Mutating a nanobody against a DUF3303 domain-containing protein

Our target is a DUF3303 domain-containing protein from a Flavobacteriaceae bacterium.

Here is the target sequence: MESVKMIWDFYGPNAEAIAKHHEKHVGEFAISECLETVTTGTSKIVDGHYMAFMIVPNEQVMHLREILKPHRGQRYFPEN

And here is the starting nanobody: QVQLVESGGGLVQPGGSLRLSCVASGFTKDVRGANWFRQAPGKEREFVAGVLGIDNYPYYADSVKGRFTVSRDDAKNTVYLQMNSLKPEDTGVYYCKRGYRGRRSFLWGQGTQVTVSS

Predicted complex (target, then binder):
Amino acid sequence: MESVKMIWDFYGPNAEAIAKHHEKHVGEFAISECLETVTTGTSKIVDGHYMAFMIVPNEQVMHLREILKPHRGQRYFPEN
Amino acid sequence: QVQLVESGGGLVQPGGSLRLSCVASGFTKDVRGANWFRQAPGKEREFVAGVLGIDNYPYYADSVKGRFTVSRDDAKNTVYLQMNSLKPEDTGVYYCKRGYRGRRSFLWGQGTQVTVSS
């Protein structure tokens, strides 16, 4: 099944904290909306640049993008 | 406390229809999205259909697309699953699952049996 990683980028000295707060927000959205096939997290890109992400099935990404307004998206290939 | 009760299951011939209901009771203000799952004997519980609470957007497993319709009636705190063109493969216990706002837990009903047989 094909998935997309929706990404929000955060910059600056508070980037990590802001990314973690955003990850919590989208994670709570996923649970409250029963989006069980969804994974959320954060990653450090470099000092001063963090991202929050939400991995969703391809079928749902067009609709979820309108709701959650990610900055960018990537195809996601799970490790098997 | 919130409780979920499924109903509307039964015995039906292939090609027939059933409409399942999932009624939420108790402190239902925080109940948002909904999923239907099913489980055949000896198999894992599988996703069937879901509906978002924010805008009632429906989504489906590939195996039921075009045959099943999920919907919500917020005034009755009820989620429906309209099942058309039923096949023997649709046989199983159907469970309602709801998201509960502000918690990291889900609510499950006890299930309703659907049997599709000649």
């Amino acid at each position: 099944m094909e998935s997309v990683k929706m990404i929000w980028d955060f910059y600056g000295p508070n980037a990590e904290a802001i990314a973690k707060h955003h990850e919590k927000h989208v994670g709570e959205f996923a649970i409250s909306e029963c989006l069980e096939t969804v994974t959320t997290g954060t990653s450090k890109i470099v000092d001063g640049h963090y991202m929050a992400f939400m991995i969703v099935p391809n079928e749902q990404v067009m609709h979820l993008r309108e709701i959650l307004k990610p900055h960018r998206g990537q195809r996601y290939f799970p490790e098997n | 406390q919130v409780q979920l009760v499924e109903s509307g299951g039964g015995l039906v011939q292939p090609g027939g229809s059933l409409r399942l209901s999932c009624v939420a009771s108790g402190f239902t203000k925080d109940v948002r999205g909904a999923n239907w799952f099913r489980q055949a004997p000896g198999k894992e519980r599988e996703f069937v259909a879901g509906v978002l609470g924010i805008d009632n957007y429906p989504y489906y497993a590939d195996s039921v697309k075009g045959r099943f319709t999920v919907s919500r009636d917020d005034a009755k705190n009820t989620v429906y699953l309209q099942m058309n063109s039923l096949k023997p493969e649709d046989t199983g216990v159907y469970y309602c699952k709801r998201g509960y706002r502000g918690r990291r837990s889900f609510l499950w009903g006890q299930g309703t049996q659907v049997t599709v047989s000649s």

Every structure and every effect on binding that I describe is computed, and none has been tested by experiment.

We begin with the nanobody mutant G99S, whose predicted binding is weaker than that of the starting design. In CDR3, G99 just grazes the target's I31, S32 and C34. The serine mutant cannot be placed reliably on the target, so I can only suggest that this spot needs glycine's small size or flexible backbone.

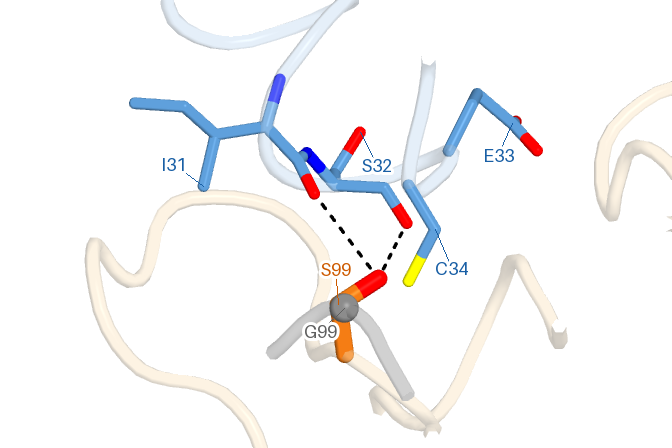
G99S beside target I31, S32, E33 and C34, with the old side chain in gray, the new one in orange and target residues in blue. Each close-up shows one of several predicted models, with close polar atoms joined by dashes; the text goes by what most predictions agree on, which may be fewer bonds.

As a result of R101F, predicted affinity falls sharply. R101, also in CDR3, makes only glancing contact with target S32, and the mutant has no dependable binding position. We have traded a flexible, charged side chain for an aromatic ring, but so faint a contact doesn't explain so large a loss.

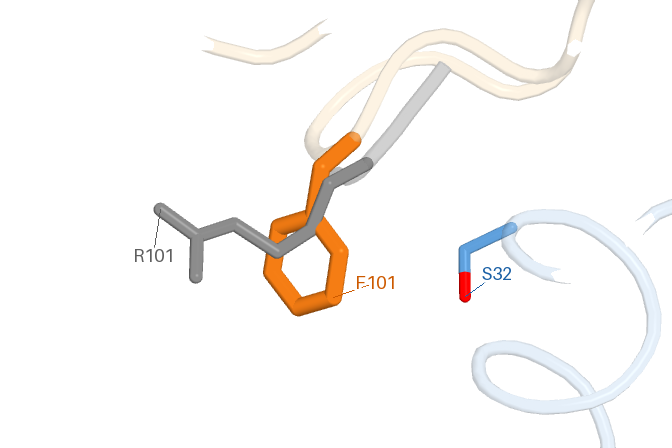
R101F near target S32, with the mutant laid onto the earlier design's pose.

Let's talk about Y100I. It is predicted to help binding, and it becomes the running best. Tyrosine and isoleucine both only brush target S32 from this CDR3 position, and the nanobody's R104 actually loses its contact with target I31. The contacts leave the gain unexplained.

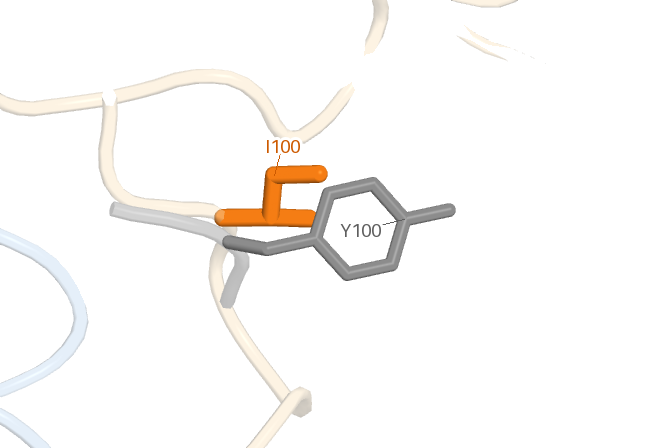
Y100I, with no target residue close enough to be drawn.

The modeled effect of G53N on binding is roughly neutral, so glycine stays. This CDR2 residue hydrogen bonds to target E33 through its backbone. Asparagine keeps that bond, which may be why the extra side chain matters so little.

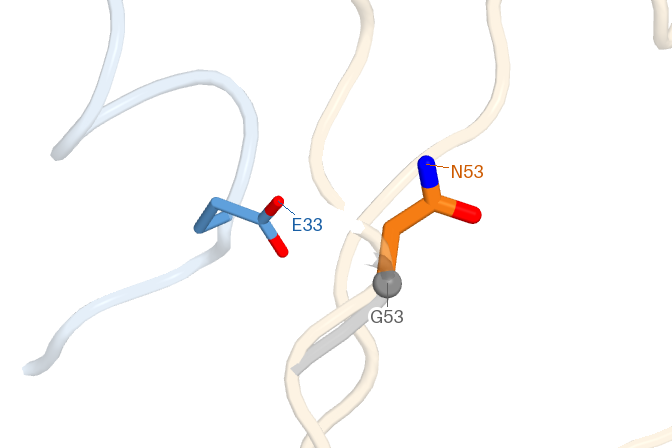
G53N next to target E33.

It is the L52G mutant we assess next, and its predicted binding is weaker than that of the running best. In CDR2, L52 rests against target E33 and L35, whereas glycine hardly reaches E33. Elsewhere, the nanobody's R32 loses its packing with target S32, I54 leaves target I67, and Y59 gives up a hydrogen bond to the backbone of target C34. Bulk here seems to support the surrounding interface.

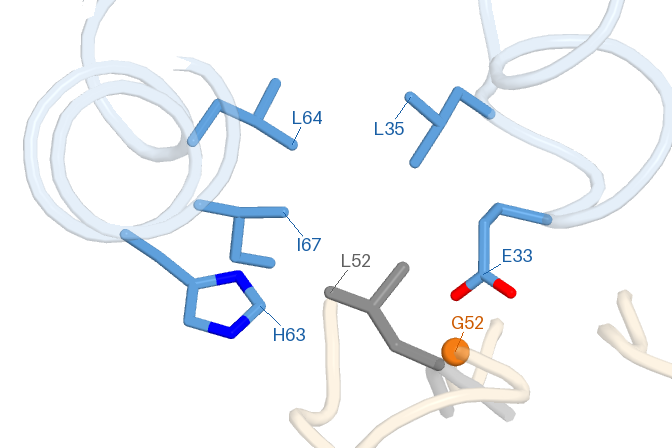
L52G with target E33, L35, H63, L64 and I67.

As a result of N35I, computed affinity drops steeply. In the running best, N35 of CDR1 lies against target C34 and hydrogen bonds to both that residue's backbone and target E36. Isoleucine touches both residues, but its hydrocarbon side chain can make neither bond, which is the likely cost. The nanobody's L52 also loses its packing with target E33.

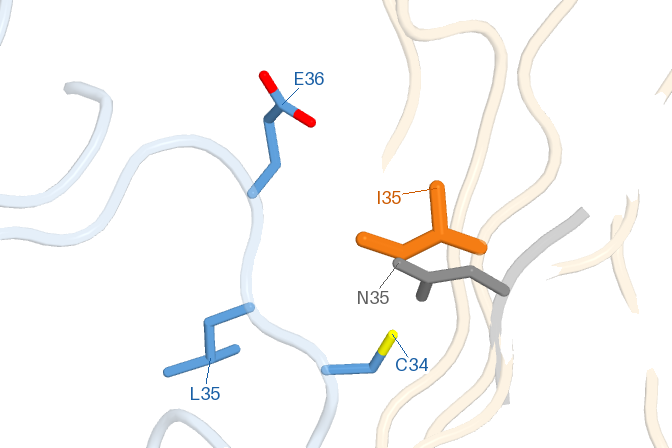
N35I beside target C34, L35 and E36.

Let's talk about K97N. It is expected to hurt binding badly. K97 in CDR3 leans on target C34 and forms a salt bridge with target E36. Asparagine is shorter and uncharged, so it cannot replace that ion pair. This is a plausible cause, although the mutant's position on the target is uncertain.

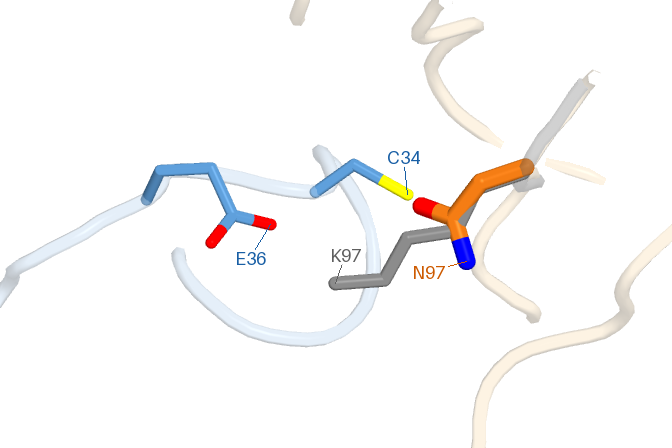
K97N near target C34 and E36, with the mutant laid onto the earlier design's pose.

The predicted effect of Y57S on binding is detrimental. Y57 in CDR2 sits against target H63, and serine keeps that contact and even adds a hydrogen bond to it. Apparently the new bond doesn't repay the loss of a broad aromatic surface.

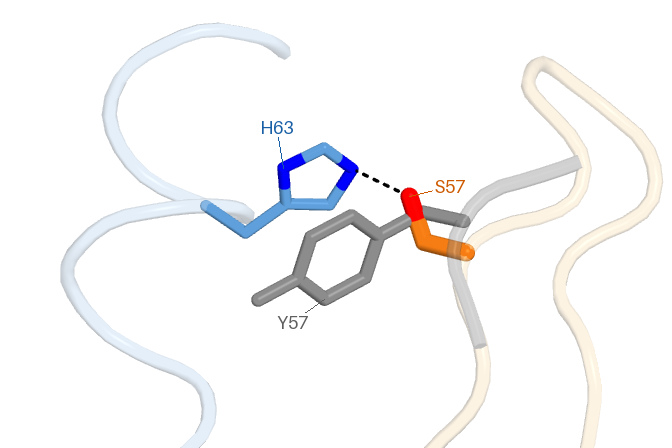
Y57S beside target H63.

With the Y57R mutant, modeled binding is far weaker than that of the running best. Tyrosine's contact with target H63 gives way to a complex too uncertain to interpret. Taken with serine, this suggests that the histidine is better served by a neutral ring than by a small polar group or a long, charged one.

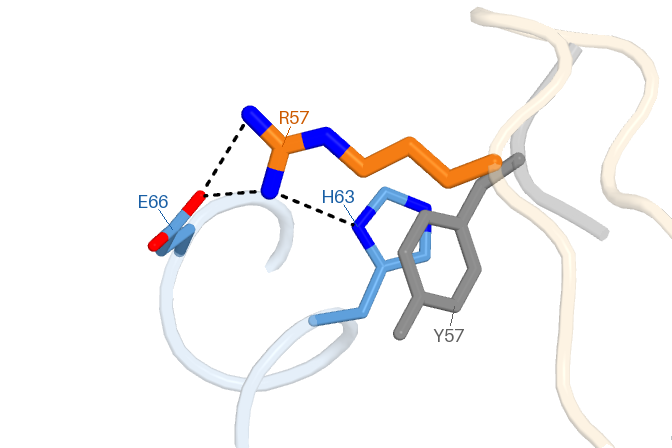
Y57R with target H63 and E66.

As a result of G99A, predicted affinity decreases. Where glycine skims target I31, S32 and C34, alanine presses against S32. A firmer contact need not be a better one, and even a methyl group may crowd this part of CDR3 or restrict its shape.

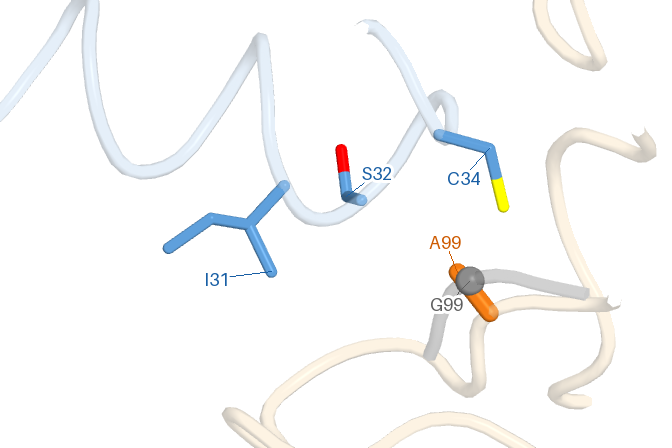
G99A beside target I31, S32 and C34.

Let's turn to Y59V. It hurts binding in the prediction. Y59 in CDR2 lies against target Q60 and hydrogen bonds to the backbone of target C34. Valine preserves the Q60 contact but has neither the reach nor the hydroxyl for that bond, which may account for the decline.

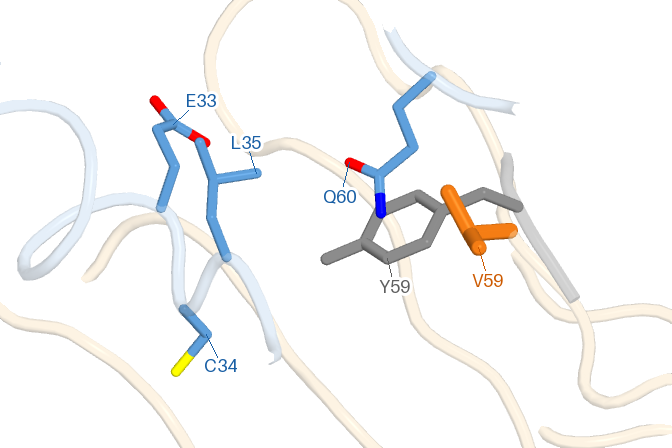
Y59V with target E33, C34, L35 and Q60.

The computed effect of R101K on binding is about neutral, and arginine stays. Lysine grazes target S32 just as arginine does, so perhaps a flexible, positive side chain is what phenylalanine failed to supply. Notice that the nanobody's Y59 loses its bond to target C34 here at no clear cost, so that bond may not be the whole story for Y59V.

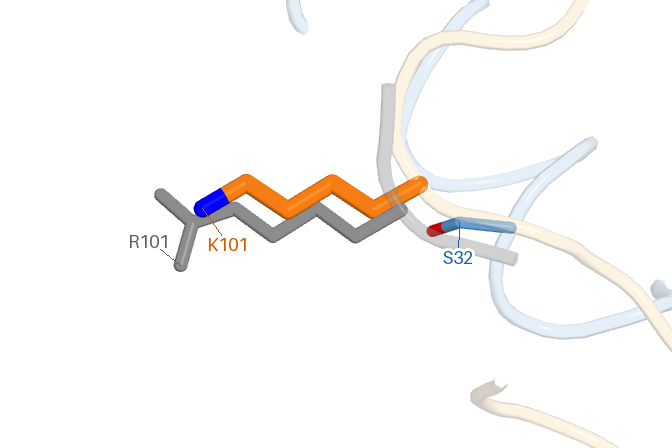
R101K near target S32.

It is G99N whose binding we assess now, and that binding is predicted to be much weaker than the running best's. Glycine's light touch on target I31, S32 and C34 gives way to no trustworthy arrangement. Serine, alanine and asparagine all fare worse, which points to a need for minimal bulk or for glycine's backbone freedom.

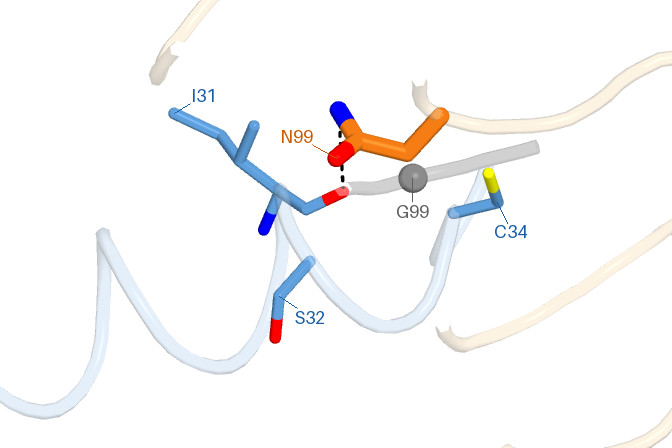
G99N beside target I31, S32 and C34.

As a result of L52Y, predicted affinity increases, and this mutation joins Y100I in the running best. Tyrosine keeps leucine's contacts with target E33 and L35, extends to the helical target residues H63, L64 and I67, and hydrogen bonds to target Q60. A large ring with a polar tip seems to suit this mixed hydrophobic and polar patch. The gain comes even though the nanobody's I54 loses contact with target F29, and its Y59 loses the bond to target C34.

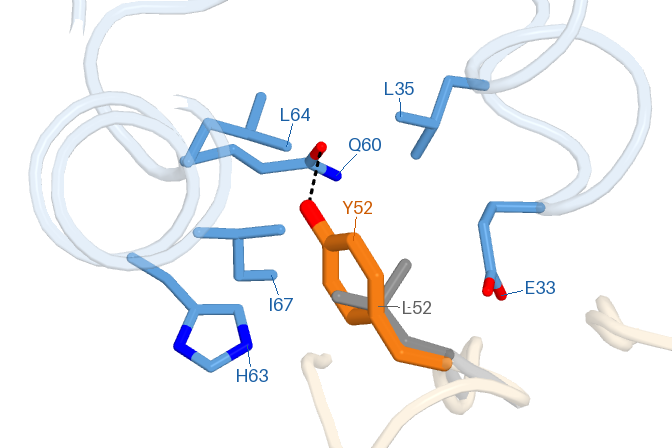
L52Y among target E33, L35, Q60, H63, L64 and I67.

Let's talk about G33R. It is predicted to damage binding severely. G33 in CDR1 shares a hydrogen bond with target S32, backbone to backbone, so the two chains come very close. Arginine probably cannot fit that arrangement, though the mutant yields no reliable complex in which to check.

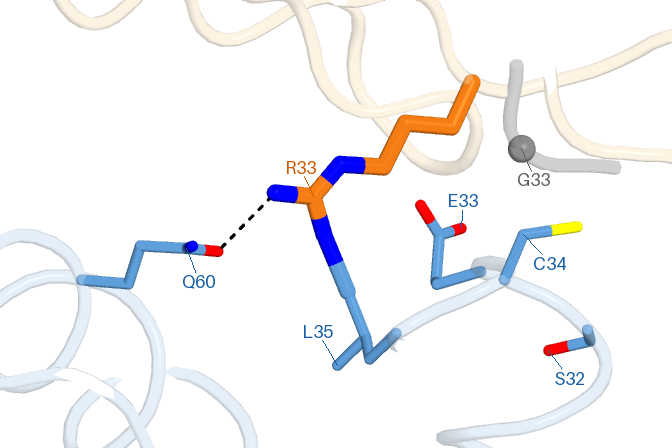
G33R with target S32, E33, C34, L35 and Q60.

The modeled effect of S105P on binding is unfavorable. S105 in CDR3 brushes target I31, while proline makes no consistent contact. The nanobody's G33 gains a backbone hydrogen bond to target E33, and its I54 trades packing against target E33 for target F29. Proline's rigid backbone may be reshaping the loop and shifting the wider fit.

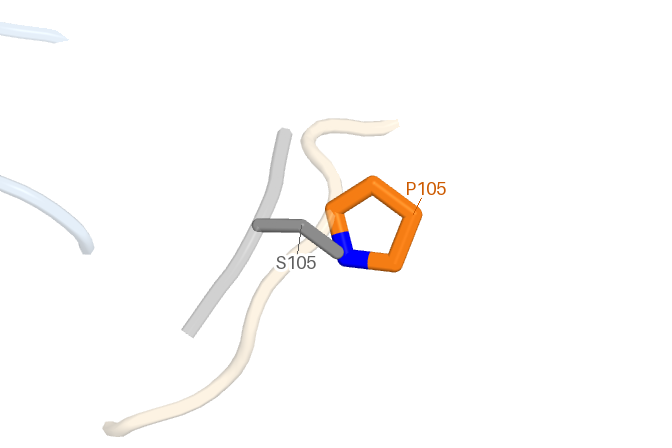
S105P, with no target residue near enough to be drawn.

For the S105D mutant, predicted binding is on par with that of the running best, which keeps its serine. Aspartate has the same faint contact with target I31. This peripheral position seems to accept a charge more readily than a backbone constraint.

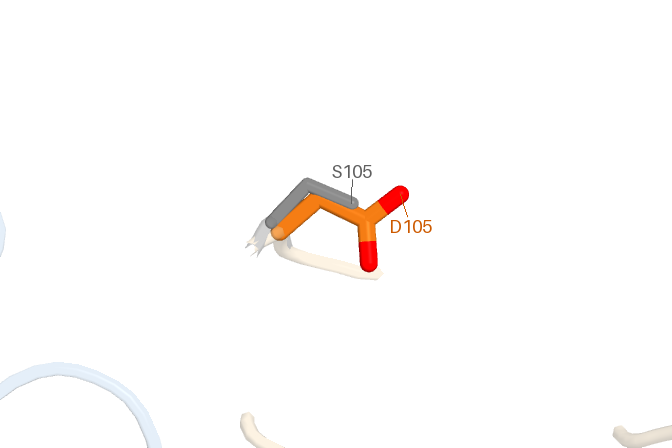
S105D, with no target residue within drawing range.

As a result of G53A, computed affinity rises, and alanine enters the running best. The backbone hydrogen bond to target E33 remains, and the nanobody's R32 gains a salt bridge with that same glutamate. Alanine may steady CDR2 in a way that favors this pairing. Asparagine brought no such benefit, but it is larger and polar, and it was tried before L52Y.

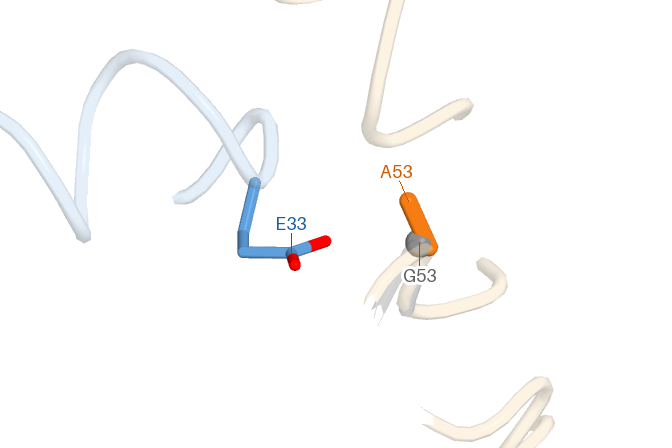
G53A next to target E33.

Let's consider Y52F. It is expected to hurt binding, so tyrosine stays. Phenylalanine retains the packing against target E33, L35, H63, L64 and I67 and adds target F29, but it loses the hydrogen bond to target Q60. Since the two side chains differ only by a hydroxyl, that bond probably contributes to tyrosine's advantage.

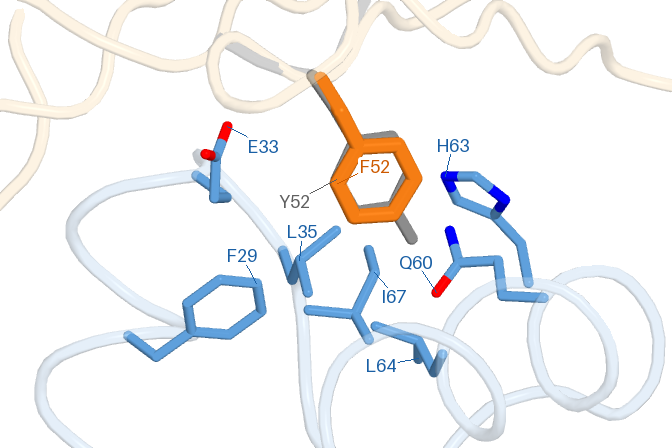
Y52F among target F29, E33, L35, Q60, H63, L64 and I67.

The best design overall carries L52Y, G53A and Y100I. It is predicted to bind far better than the starting nanobody, and its interface is modeled with confidence.

Here is its sequence: QVQLVESGGGLVQPGGSLRLSCVASGFTKDVRGANWFRQAPGKEREFVAGVYAIDNYPYYADSVKGRFTVSRDDAKNTVYLQMNSLKPEDTGVYYCKRGIRGRRSFLWGQGTQVTVSS

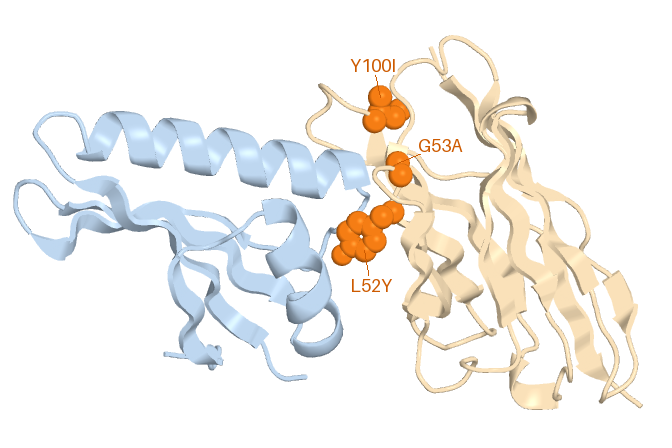
The whole final complex, with the target in pale blue, the nanobody in pale orange and the side chains from L52Y, G53A and Y100I as orange spheres.

So what does this target want from a binder? The predictions favor one that grips the target's stretch from I31 to E36, where a helix runs into a loop, while also covering its helical Q60, H63, L64 and I67. Tyrosine at nanobody position 52 spans both regions, with a ring for packing and a hydroxyl for target Q60. Around it, the predictions favor keeping the nanobody's aromatic Y57 against target H63 and Y59 against target Q60. Alanine is preferred at position 53, where the backbone bonds to target E33.

Along the target's loop, the favored nanobody residues are a positive K97 to pair with target E36 and a polar N35 beside target C34, although the final model shows N35 only packing there. Glycine is preferred at positions 33 and 99, near target S32. Isoleucine at 100 and arginine or lysine at 101 also do well, for reasons the contacts don't reveal. The nanobody's R32, I54, D55 and F106 complete the interface, but they were never mutated, so their preferences remain open.

On the nanobody, the predictions argue against adding bulk at 33 or 99, stripping the side chain or just its hydroxyl from 52, and giving up the rings at 57 and 59. They also disfavor a hydrophobic replacement at 35, losing the positive side chains at 97 and 101, and proline at 105.